# Side-chain changes in a minibinder against a Cyclobacterium SnoaL-like protein

## The starting design

The starting design is a helical minibinder of 94 residues that rests its second and fourth helices against a SnoaL-like domain-containing protein from Cyclobacterium. All structures and binding outcomes here are computed predictions, not laboratory measurements.

Target sequence, possibly one domain of the protein: METKQQVFLKRLNEAFANSELEFILDAVTDDIQWTIVGDRVISGKEPFAKSLREMASPQPMKLEIRHMVTHGREAVVEGSMISPEGKNYSFCDIYSFNGFKDPKIKAMKSYVFEI

Starting binder sequence: DEAFRRIMEAAGGDLQAQIQYFFDYNFDRLLEVRRRFPPGSPERRRALRRVYRQFLRISRRLLRRIRAAGDPELAAELERRGARVYRLMFGDLD

Co-folded model of the target and the binder:
């Protein structure tokens, strides 16, 4: 049985794969911190929104979620995405939520590798 | 409407592509408003209302095309994503 948090994270990753940017932007706090390990740190909702638009794929990516682990206000989602060009990326994302009442993502740390 | 024509030209004849380009177009409009006007300013709220009115006009035209094509699932997707756009622009309105 999936928890509400797991259902939300599945929906969020589907939004990333399908470039549903309005969903993603509405899902984060104003002070969102997105760390892309080995690449950059994106701080604040406005730079986050700009980065979302810049990184958006013009065509859907194929998503596979392999593992989801949730505990308290933290979660991990692990899986892969295949780009429209056929490139396979493995990812592990760590999420922190701002609380329990209408929770939004306060922090996201991404480990992403082409395989 | 000039915006509608631009969306149709950019996306071609495919309805799913037209919808994706339409939401991308609206997202670009949203980013421009957020860049130009500070949060909570009356200018930002006024600009967001103008963007949303255009969004609604184009959305109605696309919805008619989708329904004429007999695709109720795609129509529901347009409406669901549109409701999210409204919440993103104006927050919780009761």
């Amino acid at each position: 049985m999936e928890t509400k948090q797991q259902v939300f994270l599945k929906r969020l990753n589907e939004a990333f794969a399908n470039s549903e940017l309005e969903f993603i932007l509405d899902a984060v706090t104003d002070d969102i911190q997105w760390t892309i390990v080995g690449d950059r740190v994106i701080s604040g909702k406005e730079p986050f929104a700009k980065s979302l638009r810049e990184m958006a794929s013009p065509q859907p990516m194929k998503l596979e979620i392999r593992h989801m682990v949730t505990h308290g206000r933290e979660a991990v989602v692990e899986g892969s995405m295949i780009s429209p060009e056929g490139k396979n990326y493995s990812f592990c994302d760590i999420y922190s939520f701002n609380g329990f009442k209408d929770p939004k993502i306060k922090a996201m740390k991404s480990y992403v590798f082409e395989i | 409407d000039e915006a509608f024509r631009r969306i149709m030209e950019a996306a071609g004849g495919d309805l799913q592509a037209q919808i994706q380009y339409f939401f991308d177009y609206n997202f670009d409009r949203l980013l421009e408003v957020r860049r130009r006007f500070p949060p909570g300013s009356p200018e930002r709220r006024r600009a967001l209302r103008r963007v949303y009115r255009q969004f609604l006009r184009i959305s109605r035209r696309l919805l008619r095309r989708i329904r004429a094509a007999g695709d109720p699932e795609l129509a529901a997707e347009l409406e669901r994503r549109g409701a999210r756009v409204y919440r993103l622009m104006f927050g919780d309105l009761d």

On binder helix 2, Phe27 lies against target Leu21, Leu25, Ala49 and Arg53. Nearby, binder Asp28 forms a salt bridge with target Arg53, and binder Arg34 with target Glu46. Helix 4 faces an acidic stretch, where binder Arg81 and Arg84 pair with target Glu22 and Asp26, respectively. Each round modifies the parent sequence, meaning the best design up to that point, and is compared with it.

## Round 1: F27L

As far as predicted binding goes, F27L is strongly detrimental. Binder Phe27 spans a largely nonpolar patch made by target Leu21, Leu25, Ala49 and Arg53, and with leucine the binder finds no reliable placement. Leucine is also hydrophobic, so the patch probably needs the reach or flat face of the ring.

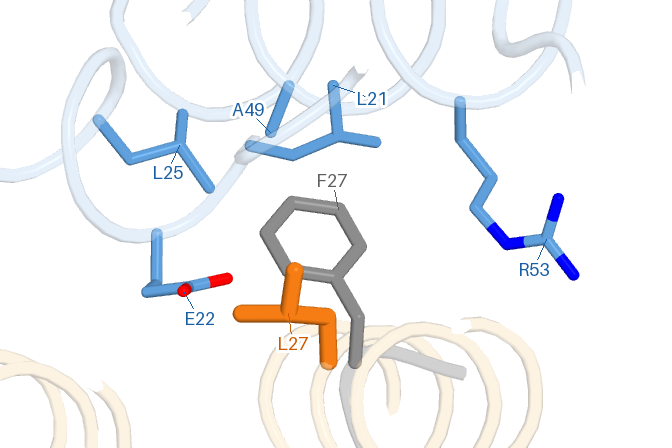
F27L beside target Leu21, Glu22, Leu25, Ala49 and Arg53, with the old side chain in gray, the new one in orange and target residues in blue. Dashes in these pictures mark polar contacts in a single prediction; the discussion ignores those that don't recur across predictions.

## Round 2: D28S

Judged against the parent sequence, D28S confers greatly diminished predicted binding. Binder Asp28 lies against target Arg53 and pairs with its positive charge. Serine is shorter and neutral, and losing the salt bridge plausibly explains why the variant has no dependable docked position.

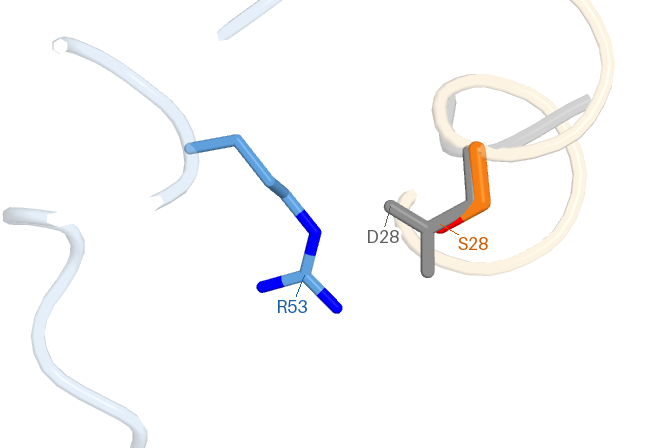
D28S near target Arg53, with the variant overlaid on the parent's pose.

## Round 3: F27Y and R81K

Introducing F27Y and R81K sharply decreases the binder's predicted affinity, and the complex becomes too uncertain to read. Tyrosine adds a hydroxyl to the ring that faces the target's leucines. Lysine keeps the charge that binder Arg81 offers target Glu22 but has fewer hydrogen-bond donors. Either change could be responsible.

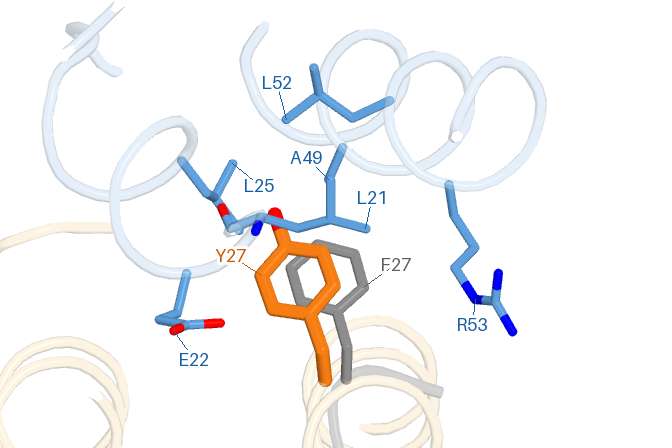
F27Y near target Leu21, Glu22, Leu25, Ala49, Leu52 and Arg53, with the variant overlaid on the parent's pose.

## Round 4: V85Y

The thing to know about V85Y is that it weakens the modelled interaction. Valine and tyrosine at this helix 4 position both rest on target Glu22, so the larger side chain gains no new partner. The contacts do not explain the decline.

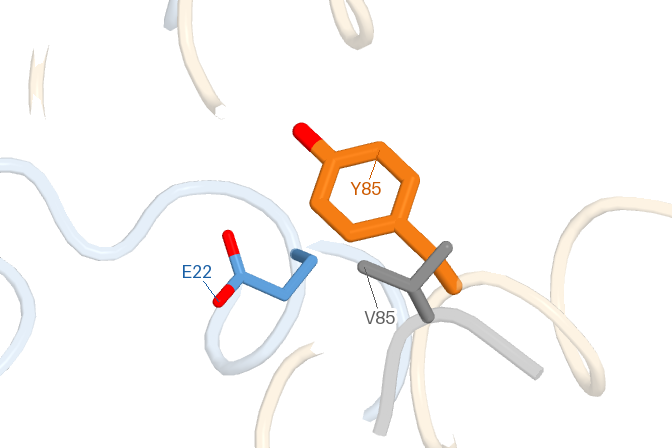
V85Y beside target Glu22.

## Round 5: R34A and R84M

For predicted binding, R34A with R84M is highly detrimental, and no credible pose emerges. The changes remove the charges behind the salt bridges from binder Arg34 to target Glu46 and from binder Arg84 to target Asp26. With helices 2 and 4 altered together, the cost cannot be assigned to either.

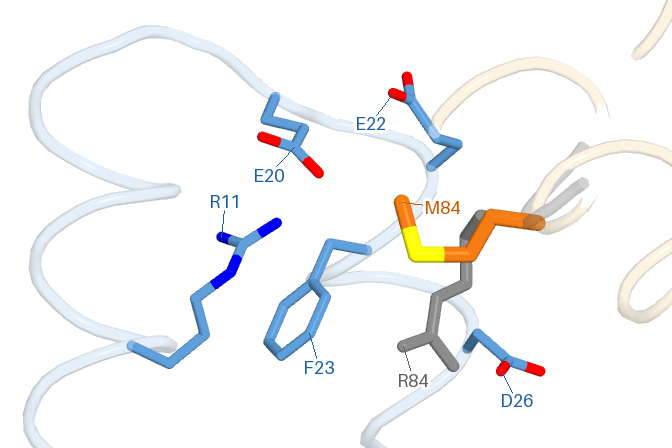
R84M near target Arg11, Glu20, Glu22, Phe23 and Asp26, with the variant overlaid on the parent's pose.

## Round 6: F23N

Relative to the parent sequence, F23N confers much poorer predicted binding, with no well-defined placement on the target. Binder Phe23 only grazes target Glu22, so direct contact hardly accounts for this. The ring may support the binder's own helix packing, which a small, polar asparagine would do poorly.

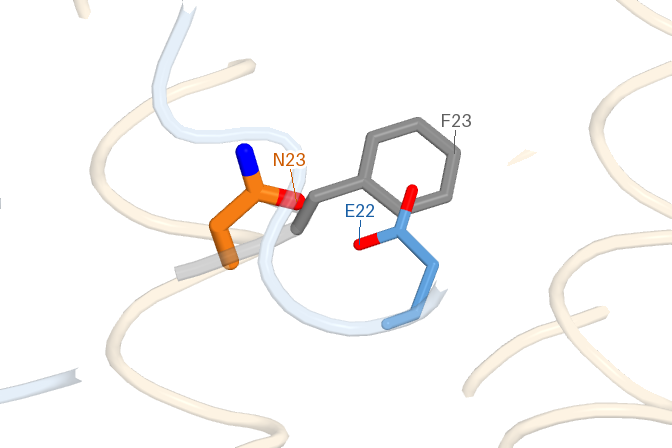
F23N near target Glu22, with the variant overlaid on the parent's pose.

## Round 7: V85I and L88F

Introducing V85I and L88F greatly lowers the computed affinity. Binder Leu88 touches target Glu22, Leu25 and Asp26, whereas phenylalanine keeps only Leu25, and Ile85 scarcely reaches Glu22. Binder Arg84 also trades target Asp26 for Glu20 and comes near the positive Arg11. The added bulk may prevent helix 4 from seating closely, though neither change is isolated.

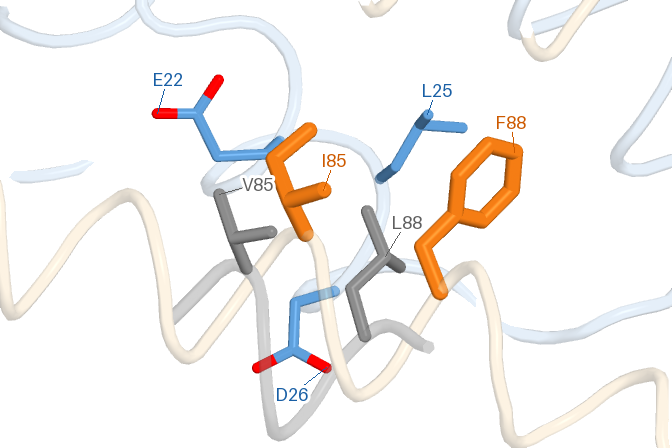
L88F and V85I beside target Glu22, Leu25 and Asp26.

## Round 8: Q16R and F27L

Together, Q16R and F27L severely weaken the predicted interaction, leaving the binder's position unresolved. Binder Gln16 has no consistent target contact, while F27L again takes the ring off the nonpolar patch. That change alone suffices for such a loss in round 1, and Arg16 does not rescue it.

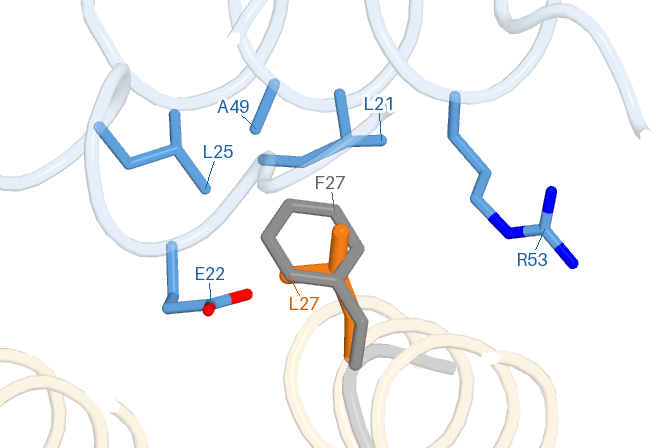
F27L beside target Leu21, Glu22, Leu25, Ala49 and Arg53.

## Round 9: Q20E and D24Y

In terms of modelled binding, Q20E with D24Y is very detrimental. Binder Asp24 touches only target Arg53, whereas Tyr24 also spreads over Ser19, Leu21, Ala56, Ser57 and Pro58 and hydrogen-bonds to the Ser57 backbone. Binder Glu20, however, lacks the hydrogen bond that Gln20 makes to the target's Ser19 backbone. Glutamate's inability to donate that bond may matter, but the changes are not separated. A broader footprint evidently does not ensure a better prediction.

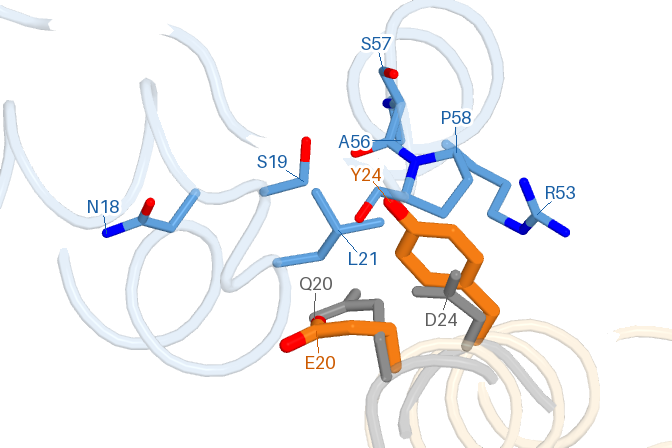
D24Y and Q20E beside target Asn18, Ser19, Leu21, Arg53, Ala56, Ser57 and Pro58.

## Round 10: R84S

Compared with the parent sequence, R84S confers improved predicted binding. Binder Arg84 lies across target Glu22, Phe23 and Asp26, and serine keeps only Glu22, giving up the Asp26 salt bridge. In exchange, binder Phe23 and Phe27 settle against target Glu22, and binder Arg87 reaches Asp26. The small side chain seems to let its neighbours approach more closely. R84S is carried forward.

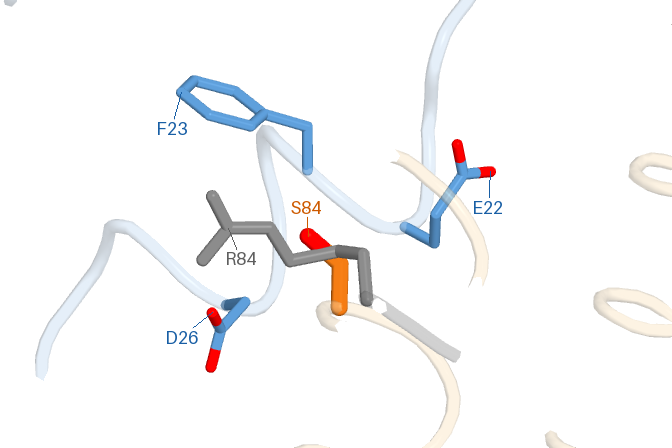
R84S beside target Glu22, Phe23 and Asp26.

## Round 11: Q20N and D24H

Introducing Q20N and D24H leaves the predicted affinity about unchanged. Binder His24 keeps the contact with target Arg53, adds Leu21 and hydrogen-bonds to the Ser19 backbone. Binder position 20, now asparagine, moves its own hydrogen bond from target Ser19 to the Pro58 backbone. The rearrangement brings no clear net benefit, and the parent sequence stands.

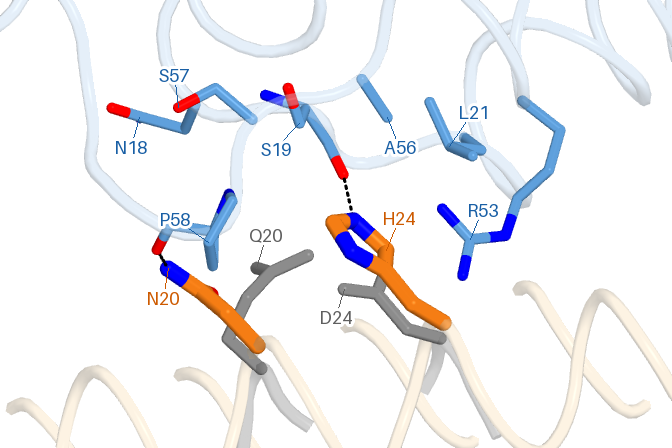
D24H and Q20N beside target Asn18, Ser19, Leu21, Arg53, Ala56, Ser57 and Pro58.

## Round 12: R34K and S84R

R34K combined with S84R greatly weakens the computed interaction. Binder Lys34 still touches target Glu46 but without the salt bridge. Binder Arg84 regains its pairing with target Asp26, while binder Phe23 and Phe27 lose contact with Glu22. Undoing round 10 probably contributes, and the share due to lysine is unknown.

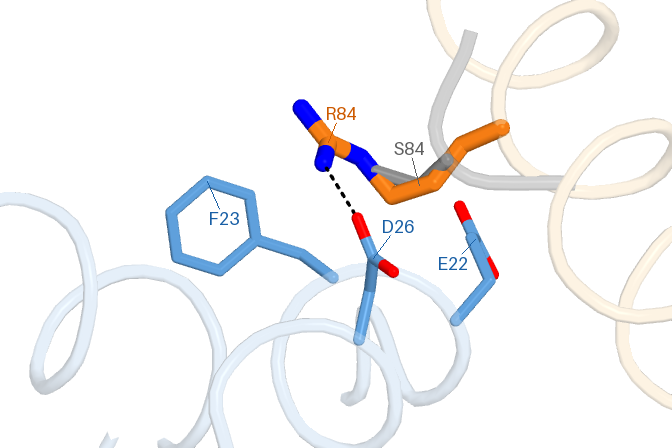
S84R beside target Glu22, Phe23 and Asp26.

## Round 13: R80E

Where predicted binding is concerned, R80E is strongly detrimental. Binder Arg80, on helix 4, sits close to the like-charged target Arg11 but forms a salt bridge with target Glu20. Glutamate only brushes Arg11, the pose shifts, and binder Asp24 loses contact with target Arg53. A negative charge facing this mostly acidic stretch likely costs more than relieving the repulsion gains.

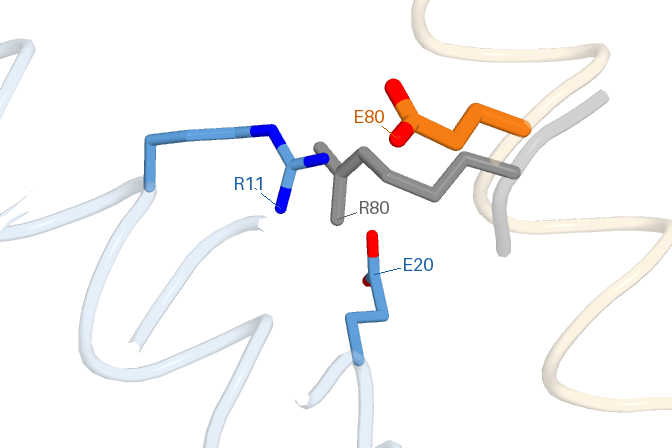
R80E near target Arg11 and Glu20, with the old binder overlaid on the new pose.

## Round 14: D24H and L30I

Against the parent sequence, D24H with L30I confers better predicted binding. Binder His24 again adds target Leu21 and the Ser19 backbone hydrogen bond to its Arg53 contact. Binder Gln20 moves from target Ser19 to bond with the Asn18 backbone and rest on Pro58. Binder Leu30 only skims target Leu25, and Ile30 has no lasting contact.

The contacts suggest that histidine works well alongside glutamine at position 20, given the neutral result with asparagine in round 11. An indirect effect of Ile30 cannot be excluded. Both changes are carried forward.

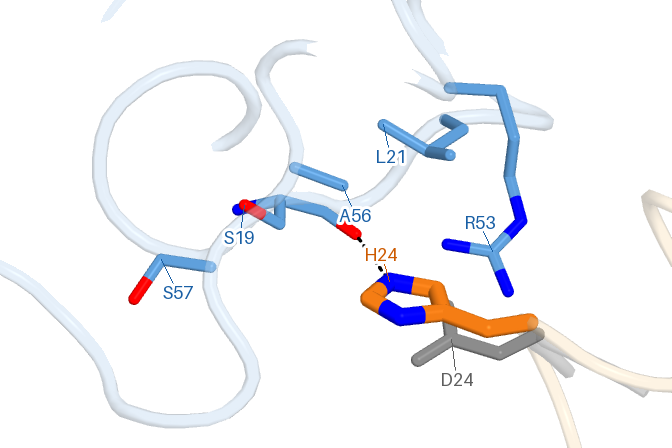
D24H beside target Ser19, Leu21, Arg53, Ala56 and Ser57.

## Round 15: D28Q

Introducing D28Q sharply reduces the modelled affinity, and no trustworthy pose remains. Glutamine is polar and long enough to reach target Arg53, but cannot form the salt bridge made by binder Asp28. Serine fares similarly, which points to negative charge as the feature this position needs.

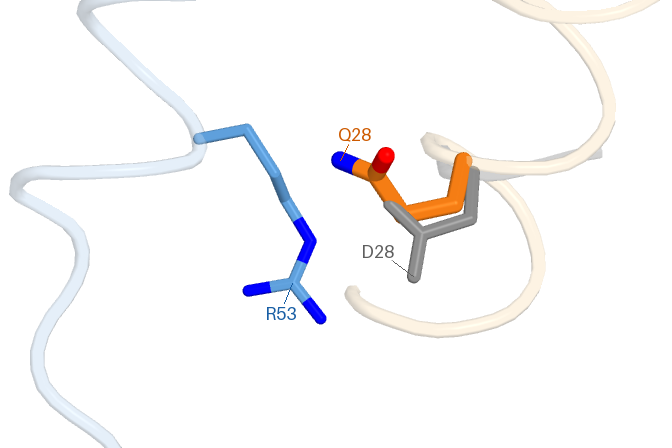
D28Q near target Arg53, with the variant overlaid on the parent's pose.

## Round 16: S84M

S84M greatly weakens the predicted interaction. Binder Ser84 now touches target Glu22 and Phe23, and methionine extends to Asp26 as well. Binder Phe27 loses Glu22 and picks up target Ala49. Arginine at position 84 also keeps Phe27 off Glu22, suggesting that a long side chain interferes here whether charged or not.

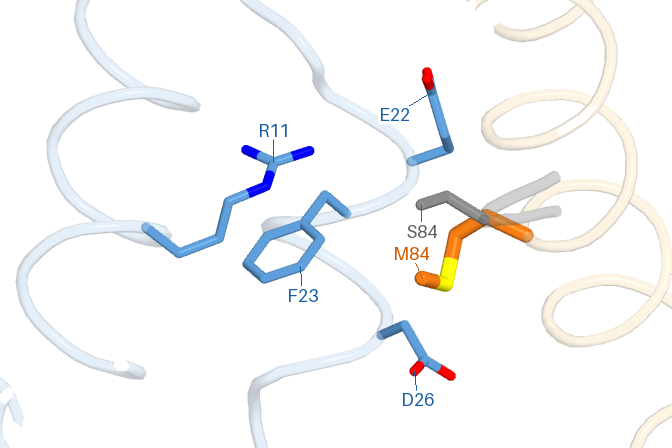
S84M beside target Arg11, Glu22, Phe23 and Asp26.

## The final design

The best design comes from round 14 and carries D24H, L30I and R84S. It has a confidently modelled interface and is predicted to bind far better than the starting design.

Final binder sequence: DEAFRRIMEAAGGDLQAQIQYFFHYNFDRILEVRRRFPPGSPERRRALRRVYRQFLRISRRLLRRIRAAGDPELAAELERRGASVYRLMFGDLD

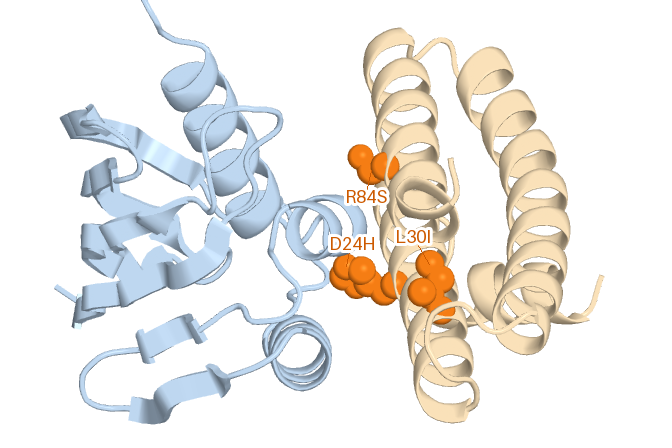
The final complex, with the target in pale blue, the binder in pale orange and the side chains that differ from the start as orange spheres.

## What the target wants from a binder

On binder helix 2, the predictions favor phenylalanine at position 27, covering target Leu21 and Leu25, and negatively charged Asp28 against target Arg53. Binder Gln20 and His24 supply hydrogen bonds to the backbone of target Asn18 and Ser19, and binder Arg34 pairs with target Glu46, although none of these is tested alone. Binder Phe23 appears worth keeping despite little direct contact.

On helix 4, they favor a small serine at position 84, with Val85 and Leu88 lying against target Glu22. Binder Arg81 and Arg87 complement target Glu22 and Asp26, and arginine is preferred to glutamate at position 80.

The predictions argue against leucine at binder position 27, neutral residues at 28, asparagine at 23, glutamate at 80, long side chains at 84 and added bulk around 85 and 88. An extra salt bridge or a wider contact is no guarantee of improvement, particularly when neighbouring residues lose their hold on the target.